# Side-chain swaps in a minibinder against a TlpA family reductase

The starting design is a 68-residue minibinder that lays two helices against a TlpA family protein disulfide reductase from Cutibacterium acnes. All structures here, and every gain or loss in binding, are computed predictions that no measurement has confirmed.

Target sequence: KGGGPMPDHGLQCLGEGPTVSMSRATSRGVTVVTIWASWCRPCRSEAPLIANAYRRYHDRVHFLGIDYAESDASEAISFAGDAGLTFPHLQDPDSTIQGAWQISGVPVTFIVRDGTIVTRHSGQWRSQRELDSAIDKVIKRTP

Starting design: MHHPTDDLSPEEREEWLREPVEELKKLLDKAGDDEEKRAAHIAFQRNQLRGDGFTAEEVDRAFAKYLR

Predicted starting complex, target first:
């Protein structure tokens, strides 16, 4: 079941860069937000599925990552690059989104449409079909 | 429910536990004396590993071993 609006949280870009407002970054169109950590084995296991979805959908869907509960940005950057997660990533090493976003573990995927969370998936995606179907459902509801 | 960890050898279970707990140690070192941050990091990682399929005893042993 979907939720309410994407909470407004500022998160720093992974590595270097400005703080990004999450409500602003997800305010227009469809955005897949993937919350992960390089130490997280289920995150590693699903990463190829996320990379494949990015390649398939990037012309229609924004992708945004959040490296979560991880202090070493260089390890996270290396993992994302190796896994083909070549869309923008933010970081939350201090777990500031935990309460407001109800994060109880990683990975978590949100699908946000025009600033509203319409899908929340906790845990790794089990198959490419499962992930792609979730994205397709949100795209179809756009018209 | 079947978890991916159900099929792991003892060595594989130990390696899986090591990485997140070593990361927890880094976060605790960074938090210093901030008890609220420390408690939040500990609770999150415990919940994560329990959700991954490890027993409370396995998690506690990994914490004891890698948070030194």
């Amino acid at each position: 079941k979907g939720g309410g609006p994407m909470p407004d949280h500022g998160l720093q870009c992974l590595g270097e860069g400005p703080t990004v407002s999450m409500s602003r970054a997800t305010s227009r169109g469809v955005t897949v937000v993937t919350i992960w950590a390089s130490w997280c084995r289920p995150c590693r296991s699903e990463a190829p599925l996320i990379a494949n979805a990015y390649r398939r959908y990037h012309d229609r869907v924004h992708f945004l990552g959040i490296d979560y509960a991880e202090s070493d940005a260089s390890e996270a950057i290396s993992f994302a690059g190796d896994a083909g997660l070549t869309f923008p990533h933010l970081q939350d090493p201090d777990s500031t989104i935990q309460g407001a976003w109800q994060i109880s573990g990683v990975p978590v995927t949100f699908i946000v449409r025009d600033g509203t969370i319409v899908t929340r998936h906790s845990g790794q995606w089990r198959s490419q079909r499962e992930l792609d179907s979730a994205i397709d459902k949100v795209i179809k509801r756009t018209p | 429910m079947h978890h991916p960890t159900d099929d792991l050898s003892p060595e594989e279970r130990e390696e899986w536990l090591r990485e997140p707990v070593e990361e927890l140690k880094k976060l605790l070192d960074k938090a210093g004396d901030d008890e609220e941050k420390r408690a939040a990091h500990i609770a999150f990682q415990r919940n994560q590993l329990r959700g991954d399929g490890f027993t409370a005893e396995e998690v506690d042993r990994a914490f004891a071993k890698y948070l030194r």

On the binder's first helix, W16 rests against target R41 and P42, and E19 forms salt bridges with target R41 and R44, all in a target helix. The remaining contacts are mostly with loops. P20 touches target W39, E23 lies against target W39 and E70 while hydrogen bonding to target S71, and L27 meets target A69 and S71.

On the second helix, H41 touches target D94, and F44 sits among target W39, Y68, S104 and G105. Q45 and Q48 also lean on target W39, and Q48 reaches target G105 and V106, hydrogen bonding to the latter's backbone.

Each round is compared with the parent, the best design so far. Residues belong to the binder unless marked as the target's.

1. Does W16Q impair binding to the target? Prediction: yes, binding is impaired, and the parent stays. Tryptophan covers target R41 and P42, whereas glutamine reaches only the arginine. New contacts from F44 to target I103 and from D52 to target P42 do not compensate. A broad aromatic ring probably suits this arginine and proline surface better than a narrow polar side chain does.

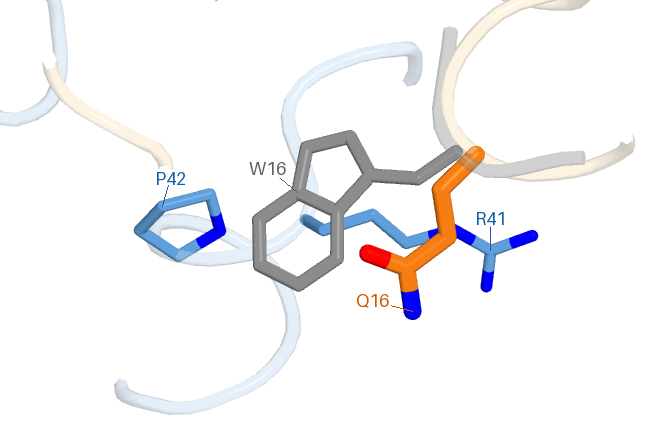
W16Q beside target R41 and P42, with the old side chain in gray, the new one in orange and target residues in blue. These views use one predicted model apiece and draw its polar contacts as dashes; a bond that most other predictions lack is treated as absent in the text.

2. Would trading the parent for the E19V/E23W variant improve the binder? Prediction: no, a large setback, and the pair is dropped. The variant cannot be placed reliably on the target, so its contacts are unknown. Valine cannot reproduce the salt bridges from E19 to target R41 and R44, and bulky tryptophan is unlikely to keep the hydrogen bonds from E23 to target S71. Either swap, or both, could be responsible.

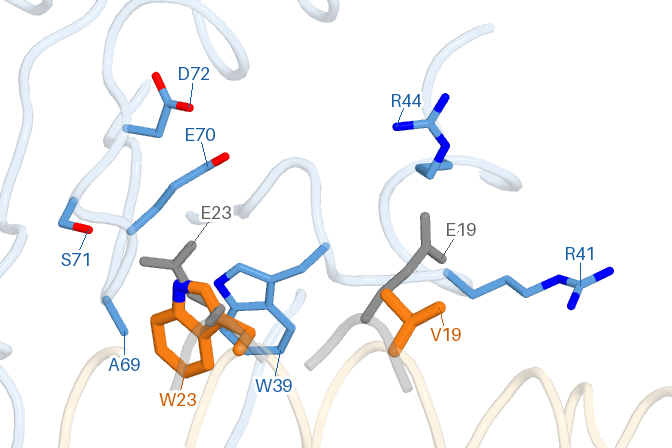
E19V/E23W with target W39, R41, R44 and the stretch from A69 to D72.

3. Is there any binding penalty from Q48Y? Prediction: none, and no bonus either, so Q48 stays. Tyrosine still touches target W39 and V106, but exchanges target G105 and the backbone hydrogen bond for contact with target C40 and P42. Elsewhere, K37 gains a salt bridge to target D94, and F44 reaches target V106. The new contacts may roughly repay what is lost.

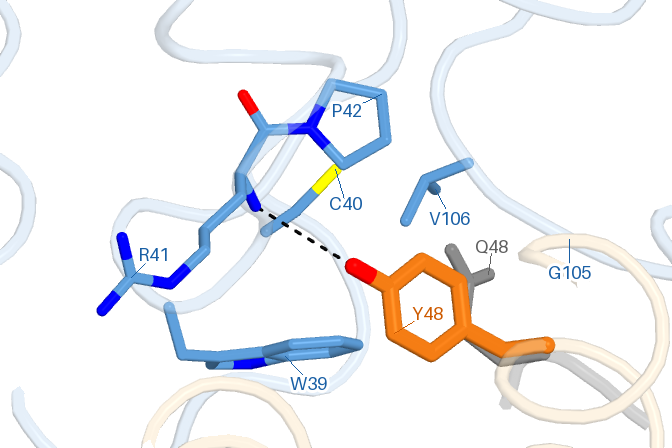
Q48Y among target W39, C40, P42, G105 and V106.

4. Put plainly, does E23R/Q45E help or harm binding? Prediction: it harms binding greatly, and the parent is kept. No dependable bound arrangement emerges. Arginine reverses the charge of the residue that hydrogen bonds to target S71, while glutamate puts a negative charge where neutral Q45 lies on target W39. Both are plausible costs, but this round cannot separate them.

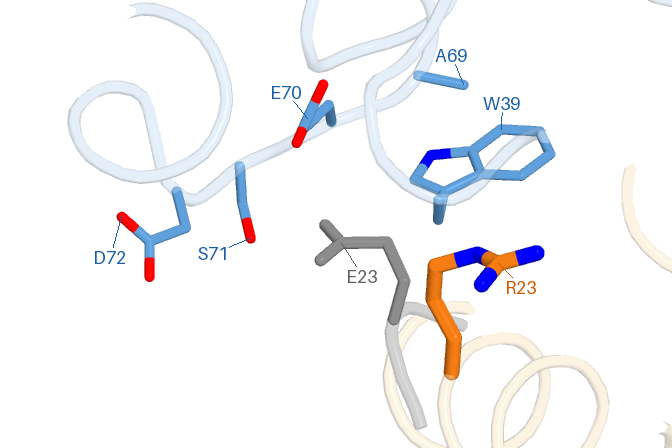
E23R near target W39, E70, S71 and D72.

5. Does Q45N weaken the binder's hold on the target? Prediction: yes, it does, and the swap is discarded. Asparagine keeps the amide but is one carbon shorter, and it loses glutamine's contact with target W39 without finding a lasting replacement. A new salt bridge from K30 to target D94 does not make up the difference. Reach appears to matter at this position on the second helix.

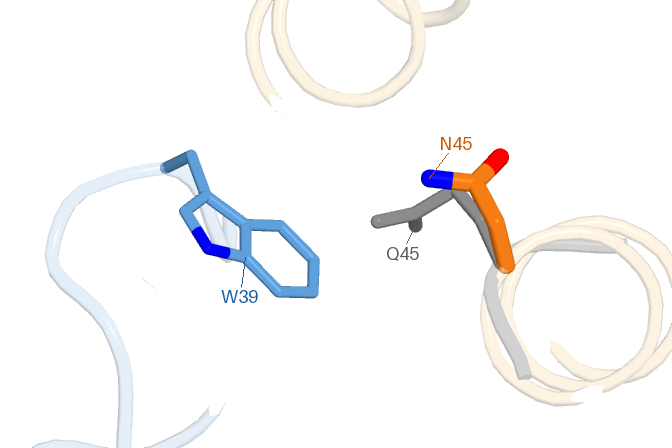
Q45N next to target W39.

6. Would E19Y/A40L be an improvement on the parent? Prediction: no, a setback, and neither swap is kept. Y19 hydrogen bonds to target S38 and lies against target S38 and W39, but the salt bridges to target R41 and R44 are gone. L40 touches target Q98, where alanine has no regular partner. Lost charge pairing is a likely cause, although the leucine's share is unknown.

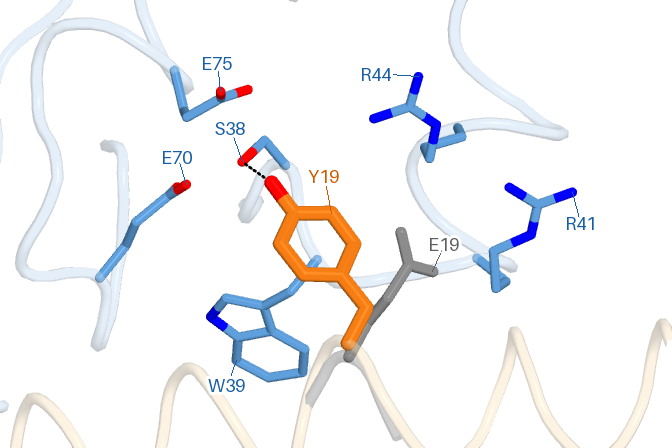
E19Y with target S38, W39, R41 and R44.

7. Does F44W carry a binding penalty? Prediction: yes, a heavy one, so F44 stays. Phenylalanine fits between target W39, the strand residue Y68 and the loop residues S104 and G105. With tryptophan, the complex is too uncertain for contacts to be read. The larger ring may be hard to accommodate without disturbing how the helix sits.

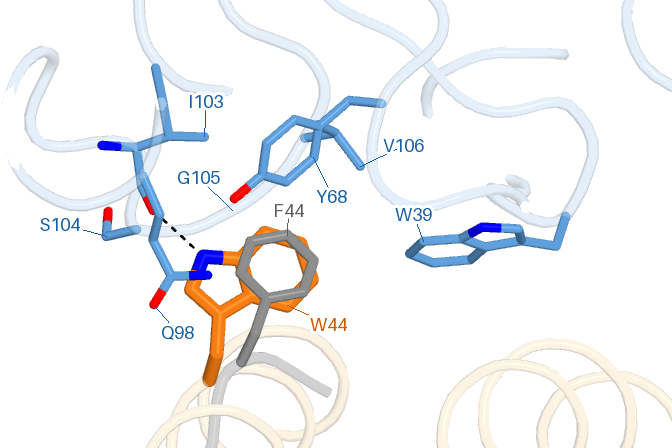
F44W surrounded by target W39, Y68, Q98 and the loop from I103 to V106.

8. Does K26D help binding or harm it? Prediction: it harms binding, and the parent stands. Lysine and aspartate alike only graze target S71, and F44 gains a contact with target Q98, so the contacts do not explain the loss. One possibility is that the new negative charge is unwelcome near the acidic target residues D72 and E75.

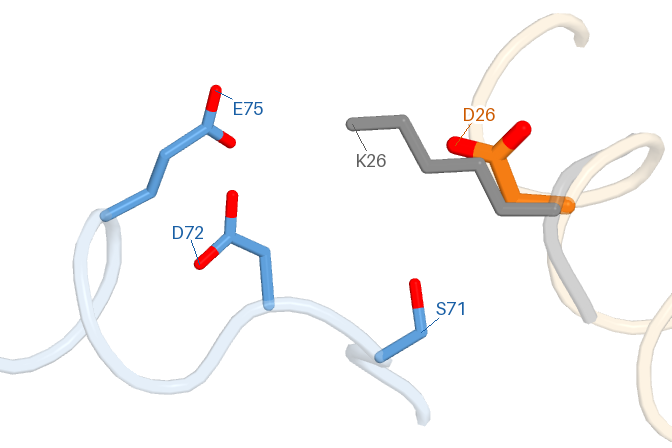
K26D near target S71, D72 and E75.

9. Is binding impaired by F44D? Prediction: no, it is left about intact, but with no gain the swap is not adopted. Aspartate gives up the ring's contacts with target W39, S104 and G105, stays against target Y68, and hydrogen bonds to target Y68 and S95. K37 also forms a salt bridge with target D94. Polar bonds can apparently stand in for aromatic packing here.

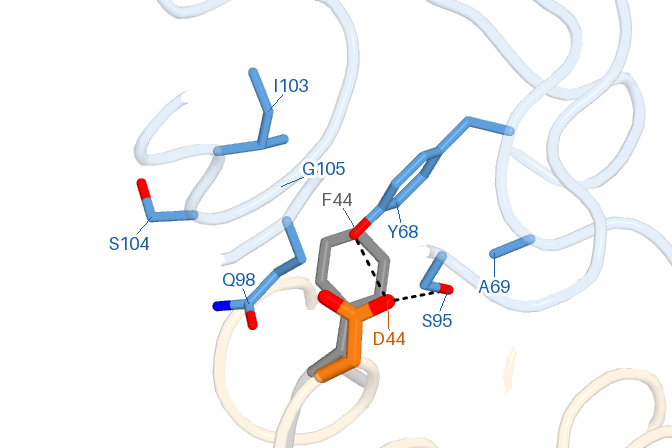
F44D with target Y68, S95, S104 and G105.

10. Would replacing the parent with the A40N variant improve the binder? Prediction: yes, an improvement, and this becomes the parent. Neither alanine nor asparagine holds a consistent contact with the target, so the interface offers no direct explanation. A polar side chain may simply suit this spot on the second helix.

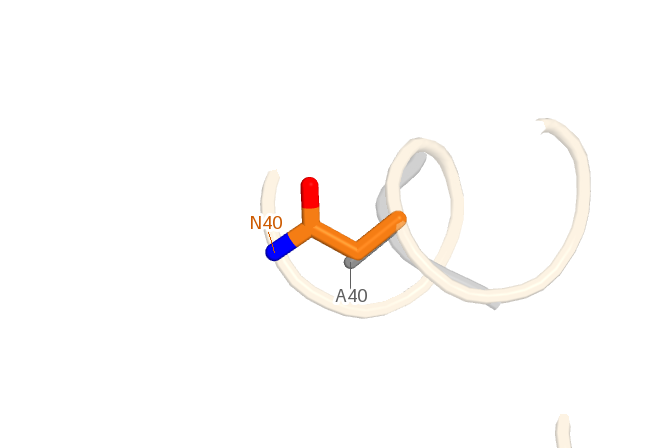
A40N, with no target residue near enough to be drawn.

11. Is there any cost to binding from L27F? Prediction: yes, a large one, and L27 is retained. Phenylalanine keeps leucine's contacts with target A69 and S71 and adds target E70 and P93, while E23 loses its contact with target E70. The ring may crowd this loop and shift its neighbour on the helix. Touching more of the target need not mean fitting it better.

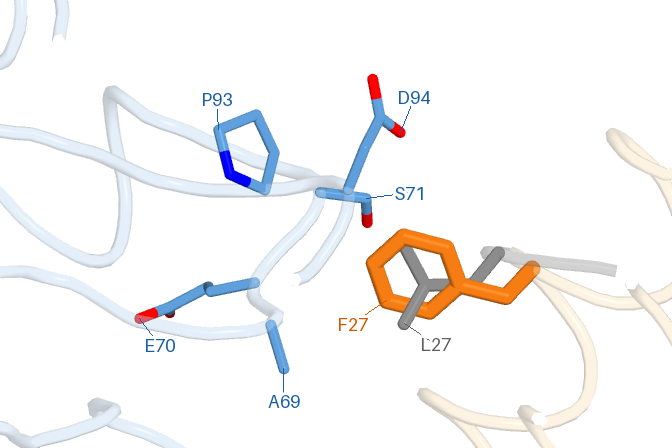
L27F beside target A69, E70, S71 and P93.

12. In plain terms, does P20V/K37L help or harm binding? Prediction: it helps, and both swaps join A40N in the parent. Valine lies against target W39, as proline does, and leucine settles onto target D94, which lysine only brushes. L27 also gains target E70, and N40 hydrogen bonds to target Q98. Removing proline may steady the first helix, and leucine may seat the second more closely, but neither swap can be credited alone.

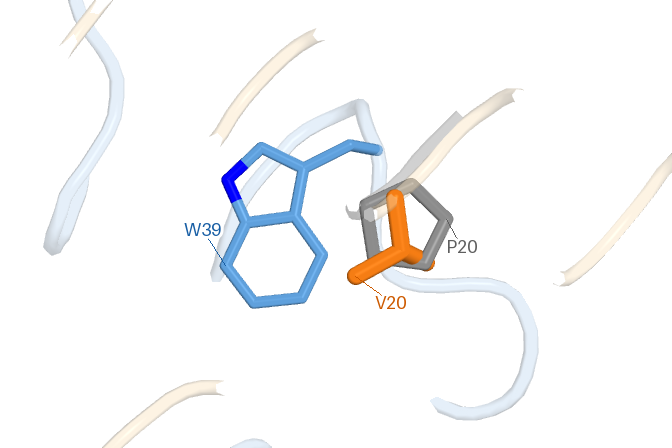
P20V next to target W39.

13. Does Q45M impair binding? Prediction: no, it improves binding, and the swap is carried forward. Methionine touches target W39, just as glutamine does. Around it, K30 gains target S71 and F44 gains target V106, while E23 loses target E70 and N40 loses its hydrogen bond to target Q98. A long, flexible, nonpolar side chain probably matches the tryptophan ring better than an amide, which also fits the poorer showing of short, polar asparagine in round 5.

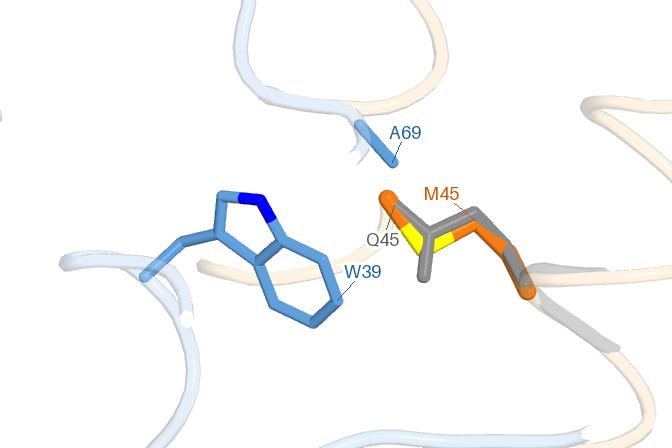
Q45M with target W39 and A69.

14. Would moving from the parent to E23K/F44W improve the binder? Prediction: no, a large setback, and the parent is unchanged. K23 stays on target W39 and forms a salt bridge with target E75, but forfeits the hydrogen bonds to target S71. W44 keeps most of phenylalanine's contacts, exchanges target A69 for Q98, and hydrogen bonds to the backbone of target I103. N40 regains its bond to target Q98, while Q48 no longer nestles against target V106. F44W is already costly alone in round 7, so the effect of the lysine remains uncertain.

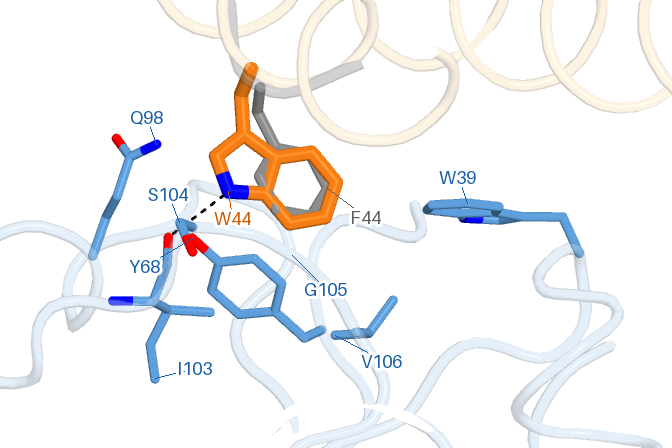
F44W among target W39, Y68, Q98, I103 and V106.

15. Is there a binding penalty from Q48V/D52W? Prediction: yes, a severe one, and the pair is set aside. Valine keeps only target W39, losing target G105 and V106 along with the backbone hydrogen bond. W52 spreads over target W39, C40 and P42, where aspartate scarcely reaches the proline, and E19 loses its salt bridge to target R44. Round 3 suggests that the hydrogen bond is replaceable, so valine's short reach, tryptophan's bulk or both may be at fault.

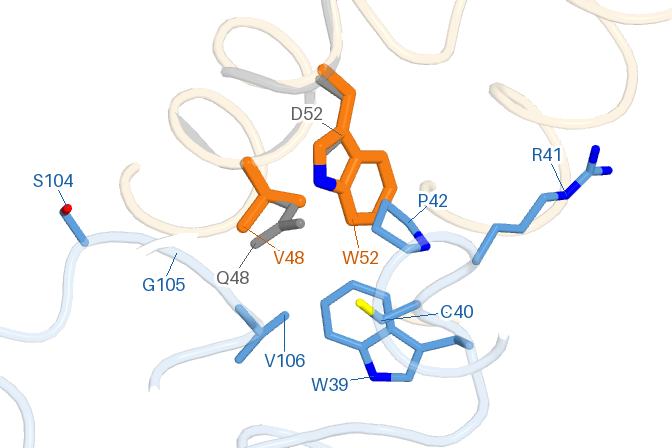
Q48V/D52W with target W39, C40, P42, G105 and V106.

16. Is binding helped or harmed by E19V/L27V? Prediction: it is harmed greatly, and neither swap is kept. V19 touches target W39 in place of the salt bridges to target R41 and R44, and V27 falls short of target A69, E70 and S71. Contacts also vanish between K30 and target S71, L37 and target D94, and F44 and target A69. Others appear between L8 and target R41, F44 and target I103, and D52 and target P42. The binder seems to shift when both positions on the first helix are shortened, though their effects cannot be separated.

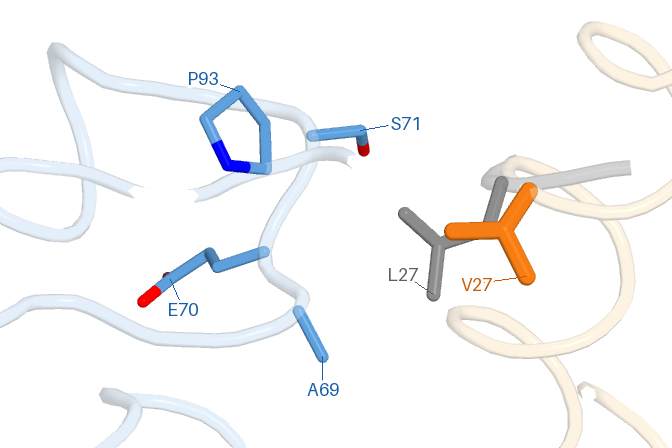
L27V beside target A69, E70, S71 and P93.

The best design overall is the one from round 13, carrying P20V/K37L/A40N/Q45M. It is predicted to bind far better than the starting design, and its interface is modelled with confidence.

Final design: MHHPTDDLSPEEREEWLREVVEELKKLLDKAGDDEELRANHIAFMRNQLRGDGFTAEEVDRAFAKYLR

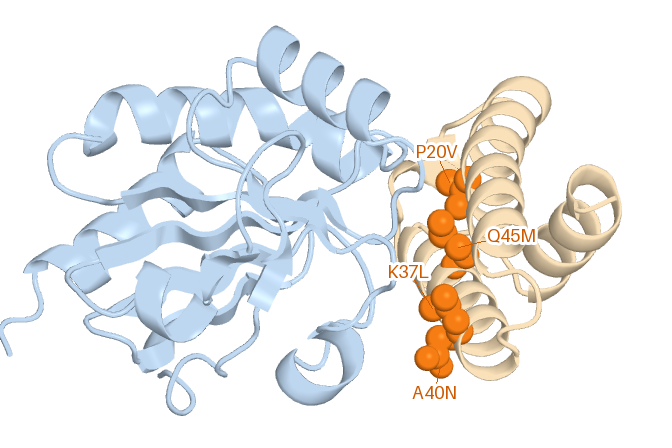
The whole final complex, with the target in pale blue, the binder in pale orange and the side chains that differ from the start as orange spheres.

The predictions favor a binder that surrounds target W39 from both helices, using positions 20, 23, 44, 45 and 48. Position 45 does best with the length and nonpolar character of methionine. Position 44 accepts phenylalanine or a hydrogen-bonding aspartate, and position 48 accepts glutamine or tyrosine, both long enough to reach target V106.

Around that centre, they favor tryptophan at 16 against target R41 and P42, and leucine at 27 against the target loop from A69 to S71. Glutamate looks worth keeping at 19, for target R41 and R44, and at 23, for target S71, although each is only ever replaced alongside another swap. Valine at 20 and leucine at 37 are favored as a pair, and asparagine at 40 for reasons the contacts leave open.

The predictions argue against larger side chains at 27 and 44, a shorter one at 45, glutamine in place of the ring at 16, and aspartate at 26 near the target's acidic residues.